# Fitting an antibody to an acidic helix and its flanking loops

The site studied here poses a mixed chemical problem. Acidic side chains line a helix, small nonpolar residues sit between them, and the neighbouring loops add exposed backbone, aromatic rings and a few basic groups. A binder has to answer the charge without giving up close nonpolar contact.

The target was a histidine biosynthesis protein from Rhodanobacteraceae, possibly one domain of it. The binder was an antibody Fv, with a heavy chain (HC) and a light chain (LC). Residues are numbered sequentially along each chain, not by an antibody scheme.

Target: MSVDLRGLNARQLRDLISNAQKRQMELAEENVKQVRERCLKLISDEGLTFDQVFGQGRPKKPAANGDAGSNKKAVAPKYRNPANPLQTWAGRGKRPKWFSDALADGITEAQMYLG

Starting binder: VH: QVQLQQSGTELMRPGASVKISCKAFGYNFTDHAINWMKQRPGQGLDWIGYIRPRFSSSTNNRKFKGKATLTVDRSSSTAYMELSSLTSEDSAVYYCARTNEEDYGLKYWGQGTLVTVSA VL: DIVLTQSPTYLAVSLGQRATISCRASESVDFKGNSYLHWYQQKPGQPPKLLIYRASNLASGIPARFSGSGSRTDFTLTINPVETDDVATYYCQQNVQVPYTFGSGTKLEIK

Predicted structure:
Amino acid sequence: MSVDLRGLNARQLRDLISNAQKRQMELAEENVKQVRERCLKLISDEGLTFDQVFGQGRPKKPAANGDAGSNKKAVAPKYRNPANPLQTWAGRGKRPKWFSDALADGITEAQMYLG
Amino acid sequence: QVQLQQSGTELMRPGASVKISCKAFGYNFTDHAINWMKQRPGQGLDWIGYIRPRFSSSTNNRKFKGKATLTVDRSSSTAYMELSSLTSEDSAVYYCARTNEEDYGLKYWGQGTLVTVSA
Amino acid sequence: DIVLTQSPTYLAVSLGQRATISCRASESVDFKGNSYLHWYQQKPGQPPKLLIYRASNLASGIPARFSGSGSRTDFTLTINPVETDDVATYYCQQNVQVPYTFGSGTKLEIK
């Protein structure tokens, strides 16, 4: 065992557990990032686009039980971030930074369009 | 004063791999994608793909599946393309290029890198 | 994939006359009122040089005797008047969708 617990008091043990949990979350986040990068590279290496592989990324229409006067129903996404498939935009309101960044990179609006 | 400078001529044997560089000058390297094109003698241009340096993410033409790998080194403002398992069909001039903002045309081109694959 | 077909393959034009080069796309290259079709000039031993972006916009530093027109699937590059410096191969290119594609090229000569 690389960590000796016998010399720690109750407060020191709580701090160790908290720090270990925090580190575990950081490693999990980094692993998700690495897996995302590998997947995007795999898609690119196959000569495919993200949309060709994952083209059904639209959120589901809100359930009918969302009938409160707010009516903030989820609008079907019209665009997807080519660098992060989890980020979408309904095509209205303020442009996301990722959308403007893609345009600056020379990626056309048409290439981000979902349909 | 945007400039893309490519590495020099490569003389290669079949089955080898080669890595071509494209160093960027005069702009923030992470702000623009780098596109790669192939041109065989007397023929037109094929788009290989692009890489976005900010994300180290690439989109490749399916035609070059398993042939071309795009990478970047942000610290040196350099994009790379590696061609694997070279054959005579890979003999060509290879270009890197980027767009100008909002034009979407490829405004800035490297000078080209000749790759010749012979027995 | 969007195939870009250029015509003619070879074009001989008298000095001072008008040259017209056609590019036809197998599918529309338009999106929301923009045509993502671009024109390039290439001389031997040089990279392509952007002439016209988004169908009709003259690139910076390009003489006004170059112009572009068209939309959807049918596009035209016009050089008027043709000068000796215009001897080159001309390509159209689309990036409305991946993969980006180029036309097969038109070689312009002075007769």

The structures and binding effects below were all a prediction model's plausible guesses; none was measured.

At the start, HC R52 and R54 faced the target's D101 and D105, while aromatic residues from both chains covered G106 to Y113. Each variant was built on the reference, the best design so far, which was replaced only when a variant was predicted to bind better.

## From CDR-H3 and CDR-L1 to the acidic helix

The first variant was HC Y104D + LC F31P. HC Y104, in CDR-H3, had rested against the target's G106 and T108; LC F31, in CDR-L1, had covered E109, A110 and Y113. For binding to the target, the pair was predicted to be strongly detrimental, so the reference stayed. The model could not place the new interface reliably. A likely reason is that an acid and a small, rigid proline replaced two broad nonpolar surfaces, though the two effects cannot be separated.

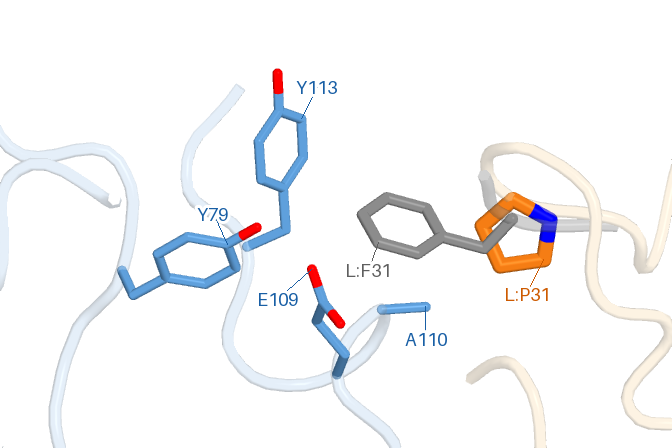
LC F31P laid onto the earlier design's pose, near target residues Y79, E109, A110 and Y113, with the old side chain gray, the new one orange and the target's residues blue. Throughout, dashed lines are the polar contacts of just the one model drawn; some don't hold up in repeat predictions, and the text doesn't count them.

Next came HC A33E. This small CDR-H1 residue had sat directly against the target's D105. The predicted call was a large reduction in binding, and the reference was kept. No trustworthy contacts emerged for the glutamate, but a bulkier, negatively charged side chain facing an aspartate would probably be repelled.

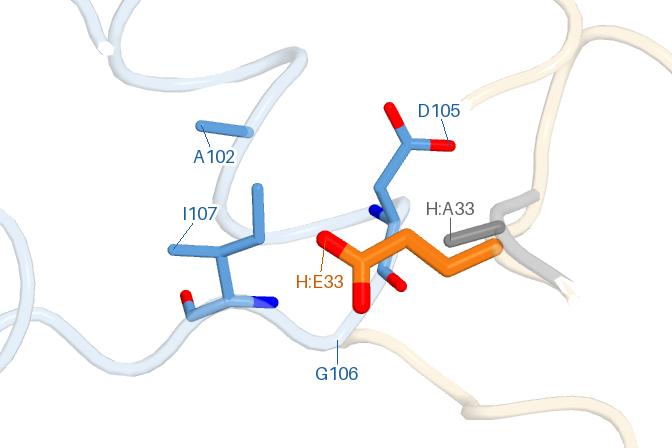
HC A33E laid onto the earlier design's pose, near target residues A102, D105, G106 and I107.

The third variant, HC R54N + LC F31M, returned to the light-chain phenylalanine and added a change in CDR-H2. HC R54 had formed a salt bridge with the target's D101, despite lying close to the like-charged K97. The modelled variant bound the target far more loosely, and the reference did not change. Its contacts could not be read with confidence. Losing the positive charge opposite D101 may have hurt, but the double change leaves the share of each replacement open.

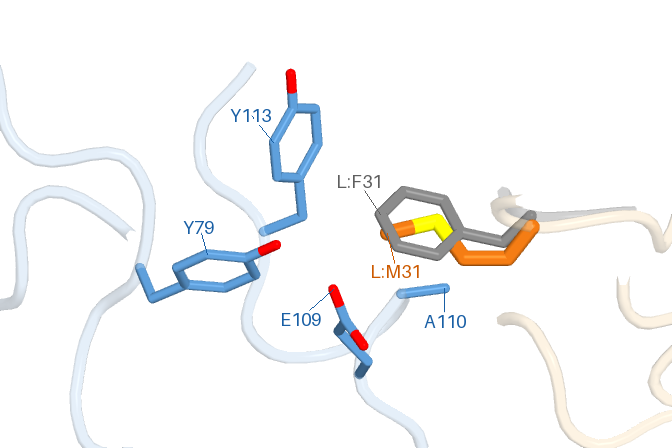
LC F31M laid onto the earlier design's pose, near target residues Y79, E109, A110 and Y113.

HC R52I tested the neighbouring arginine alone. R52 had lain against the target's A102 and I107 while forming a salt bridge with D105. Once isoleucine was introduced, the interaction was predicted to weaken greatly, leaving the reference in place. The new contacts were again unresolved. Isoleucine could offer nonpolar surface but no charge for D105, which is the probable cost.

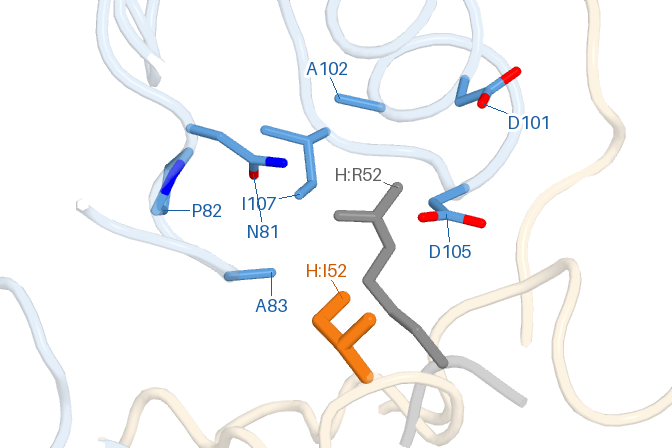
HC R52I near target residues N81, P82, A83, D101, A102, D105 and I107.

## Across CDR-L3, CDR-H2 and CDR-L1

LC Y100F removed a single hydroxyl group in CDR-L3. Y100 had both hydrogen-bonded to the target's Q111 and rested against it. For binding to the target, the replacement was predicted to be severely detrimental, and it was not carried forward. The pose was too uncertain to show what phenylalanine did. Since the ring was retained, loss of the polar partner for Q111 is the likeliest explanation.

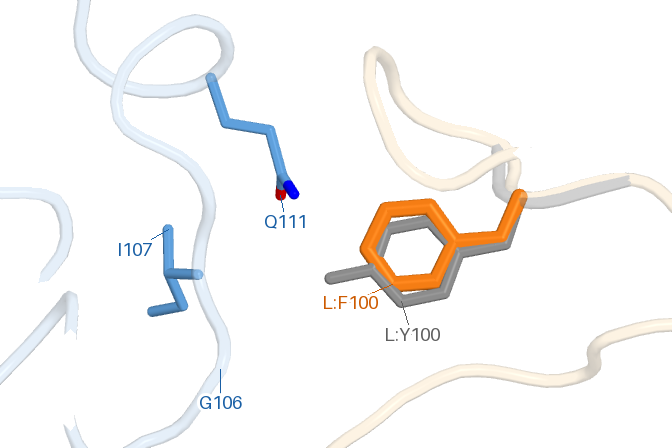
LC Y100F laid onto the earlier design's pose, near target residues G106, I107 and Q111.

HC S58V changed the far end of CDR-H2, where the serine had hydrogen-bonded to the target's S44. The predicted call was no meaningful change in binding, so the reference stood. Valine made no lasting contact with the target. Elsewhere, the HC H32 backbone lost its hydrogen bond to D105, and HC R54 no longer crowded K97. The serine's bond had probably contributed little.

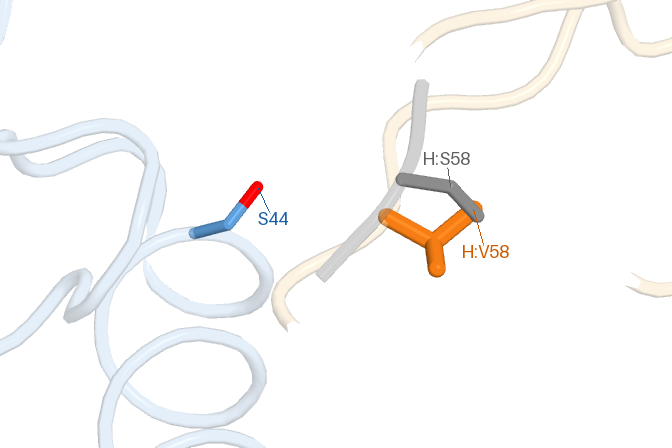
HC S58V near target residue S44.

HC Y50N replaced an aromatic residue at the base of CDR-H2 that had lain against the target's I107. The variant was modelled as binding the target much more loosely, and the reference remained. Asparagine's own contacts could not be determined. It is smaller and more polar than tyrosine, so it probably made a poorer partner for the nonpolar isoleucine.

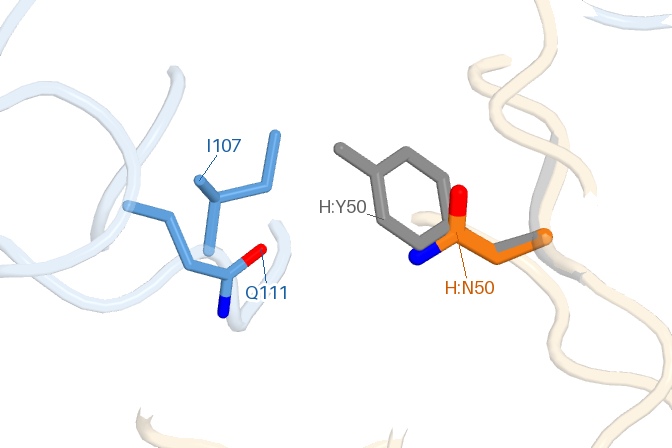
HC Y50N laid onto the earlier design's pose, near target residues I107 and Q111.

LC K32T altered CDR-L1 beside F31. The lysine had hydrogen-bonded to the target's Y79 and formed a salt bridge with E109. Once threonine was introduced, the predicted interaction weakened sharply, and the lysine was retained. The interface could not be modelled reliably. Threonine is polar but uncharged, so the missing positive charge near E109 is a reasonable suspect.

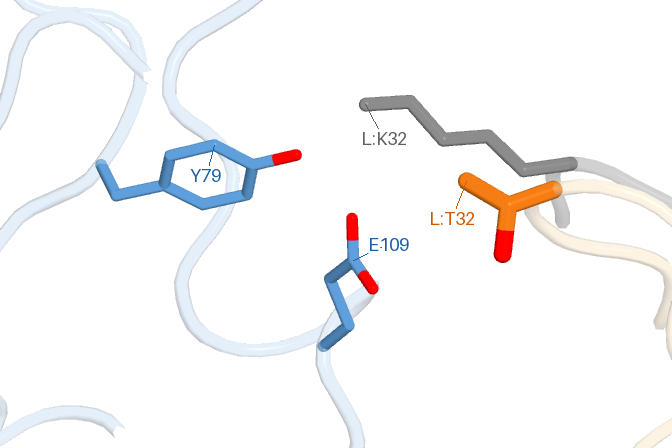
LC K32T laid onto the earlier design's pose, near target residues Y79 and E109.

LC N95A came next, in CDR-L3. The backbone of N95 had hydrogen-bonded to the target's T108 and Q111. For binding to the target, this replacement was predicted to be highly detrimental, and the reference was unchanged. The contacts do not explain why: alanine also has a backbone that could, in principle, form such bonds, and the new pose was too uncertain to show whether it did.

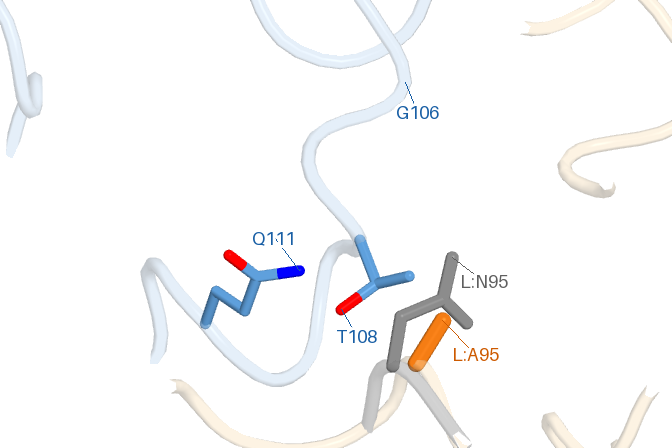
LC N95A laid onto the earlier design's pose, near target residues G106, T108 and Q111.

## CDR-H3, CDR-L1 and the edge of CDR-H2

HC E101G replaced a CDR-H3 glutamate that had made no stable contact with the target. The predicted call was tighter binding, a clear improvement, and E101G became part of the new reference. Glycine came only into light contact with the target's L103, A104 and G106. Removing a negative charge near an acid-rich surface may have helped more than those faint touches.

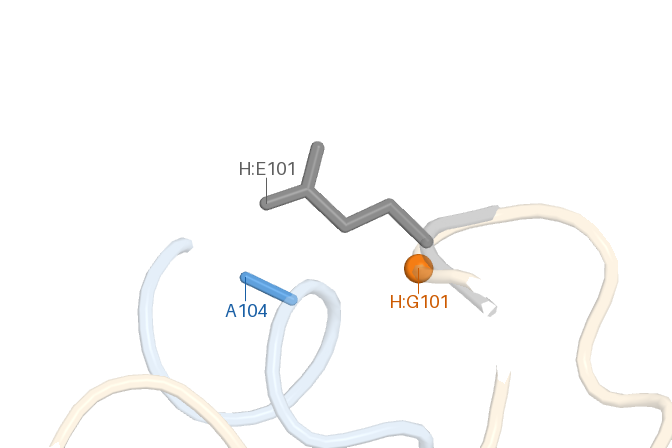
HC E101G near target residue A104.

LC F31I was tried on this new reference. The phenylalanine still covered the target's E109, A110 and Y113. The isoleucine variant was predicted to bind the target far more loosely, so it was dropped. No dependable contacts were available to explain the drop. Isoleucine is nonpolar too, so general greasiness was evidently not enough in this model.

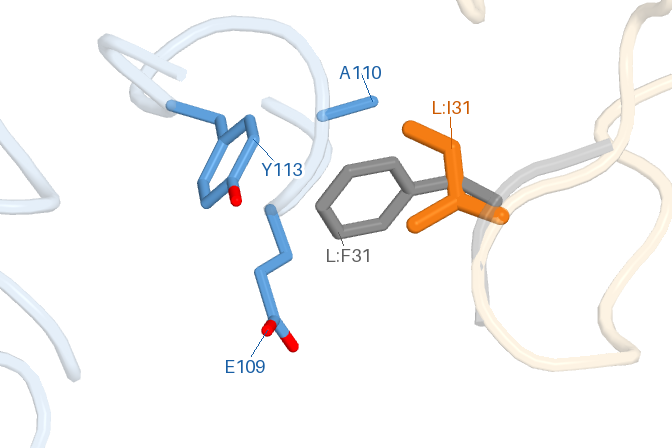
LC F31I laid onto the earlier design's pose, near target residues E109, A110 and Y113.

HC S57F placed a large aromatic residue in CDR-H2, where serine had only grazed the target's A83. Once it was introduced, the interaction was predicted to persist essentially unaltered, and the reference kept its serine. Phenylalanine did settle against P82 and A83, but the HC H32 backbone lost its hydrogen bond to D105. The added nonpolar contact may simply have been offset.

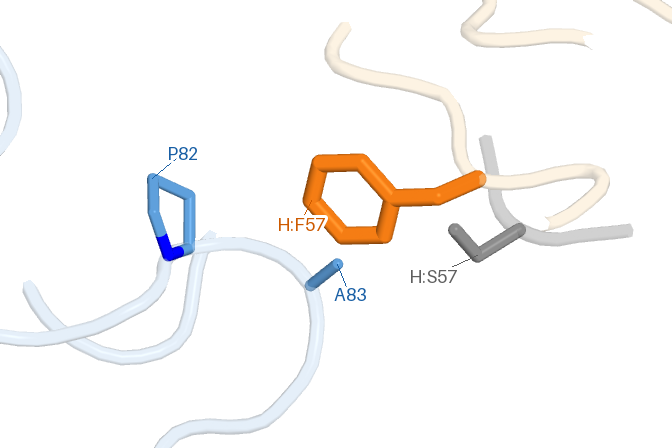
HC S57F near target residues P82 and A83.

## CDR-H1 opposite D105, and back to L1 and H3

HC D31S + HC A33G changed two CDR-H1 residues together. D31 had lightly touched the target's A104 and D105, while the backbone of A33 had hydrogen-bonded to D105. For binding to the target, the pair was predicted to be beneficial by a clear margin, and both replacements joined the reference.

Residues 31 and 33 kept the same contacts. Elsewhere, HC E102 gained a salt bridge with R95, HC Y104 reached L103, and LC K32 moved onto Y113 while losing its hydrogen bond to Y79. Removing an acid near D105 may have helped, but neither replacement can be credited alone.

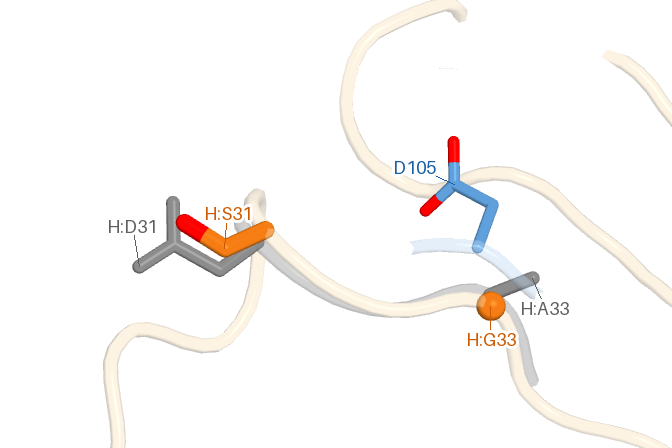
HC A33G and HC D31S near target residue D105.

HC H32N changed the residue between those two. The histidine side chain had hydrogen-bonded to the backbone of the target's A104, and its own backbone had bonded to D105. The predicted call was no real effect on binding, so histidine stayed. Asparagine kept the bond to A104's backbone but lost the one to D105. Keeping a polar side chain there was probably enough.

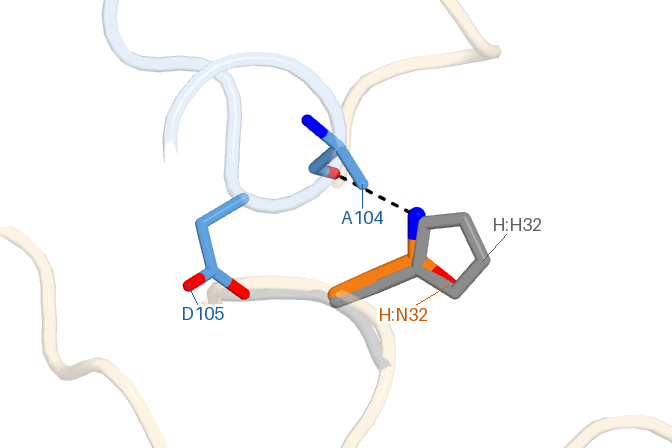
HC H32N near target residues A104 and D105.

LC F31L brought another nonpolar side chain to the phenylalanine position, which still lay over the target's E109, A110 and Y113. The modelled variant bound about as well as the reference, which was left unchanged. Leucine held on to A110 and Y113 but not E109. HC R54 gained a hydrogen bond to D101's backbone, LC K32 regained its bond to Y79, and LC Y36 reached A110, while the HC H32 backbone lost D105. These gains may have balanced the losses.

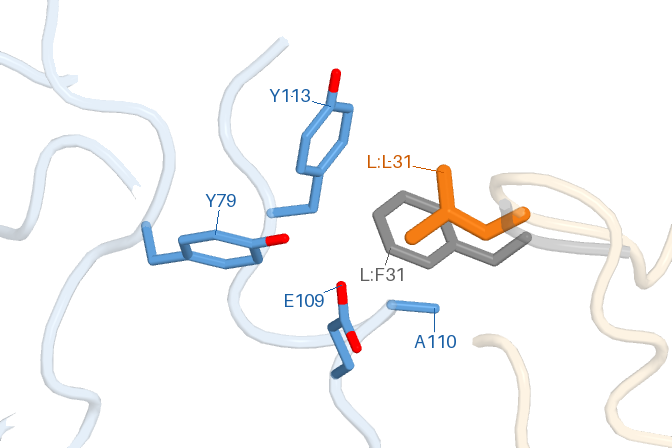
LC F31L near target residues Y79, E109, A110 and Y113.

HC Y104F removed the hydroxyl from the CDR-H3 aromatic, which by then touched the target's L103, G106 and T108. Once phenylalanine was introduced, the interaction was predicted to strengthen clearly, and the replacement was carried forward. The same three contacts remained, so they do not account for the gain. One possibility is that a less polar ring suited the surface around L103 better.

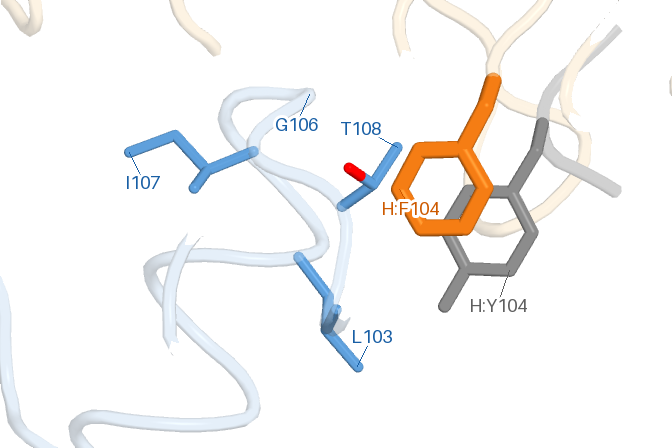
HC Y104F near target residues L103, G106, I107 and T108.

The best design overall therefore carried HC D31S, A33G, E101G and Y104F, with the light chain unchanged. It was predicted to bind far better than the starting binder, though confidence in its modelled interface was only moderate.

Final binder: VH: QVQLQQSGTELMRPGASVKISCKAFGYNFTSHGINWMKQRPGQGLDWIGYIRPRFSSSTNNRKFKGKATLTVDRSSSTAYMELSSLTSEDSAVYYCARTNGEDFGLKYWGQGTLVTVSA VL: DIVLTQSPTYLAVSLGQRATISCRASESVDFKGNSYLHWYQQKPGQPPKLLIYRASNLASGIPARFSGSGSRTDFTLTINPVETDDVATYYCQQNVQVPYTFGSGTKLEIK

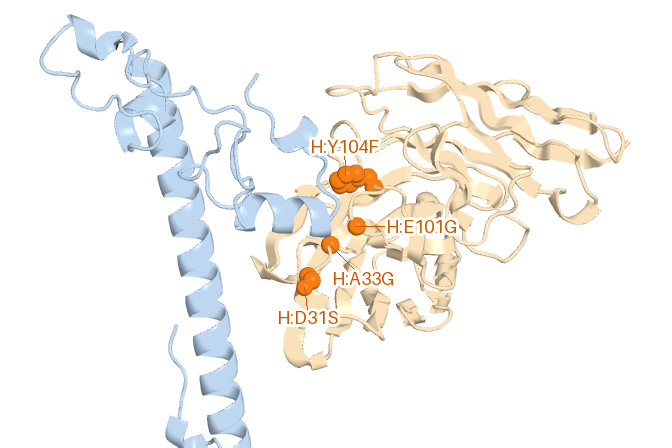
The whole final complex, with the target pale blue, the binder pale orange and the side chains that differ from the start shown as orange spheres.

## What this target wants from a binder

The predictions favored positive charge against the acidic helix. HC R52 met D105, and isoleucine was a poor substitute. HC R54 met D101, but its loss was tested only alongside another change. LC K32 also had to stay in preference to threonine, although its contacts shifted between models.

Around the loops, the predictions favored aromatic residues with particular polarity. HC Y50 suited I107 better than asparagine did. HC 104 favored phenylalanine over tyrosine, whereas LC 100 needed tyrosine's hydroxyl near Q111. At LC 31, phenylalanine and leucine were comparable, but isoleucine fared badly on an earlier reference; proline and methionine appeared only in poor double variants. LC N95 was preferred to alanine for reasons the contacts left unclear.

CDR-H1 called for a small residue at HC 33, where glutamate was a poor choice. Glycine was favored there only in combination with D31S. HC 32 accepted histidine or asparagine, and HC 57 and 58 tolerated change with little predicted effect. Above all, the predictions advised against adding acids opposite D105, and favored glycine over glutamate at HC 101. Acid was not excluded everywhere, though: HC E102 paired with the target's R95 in the final model.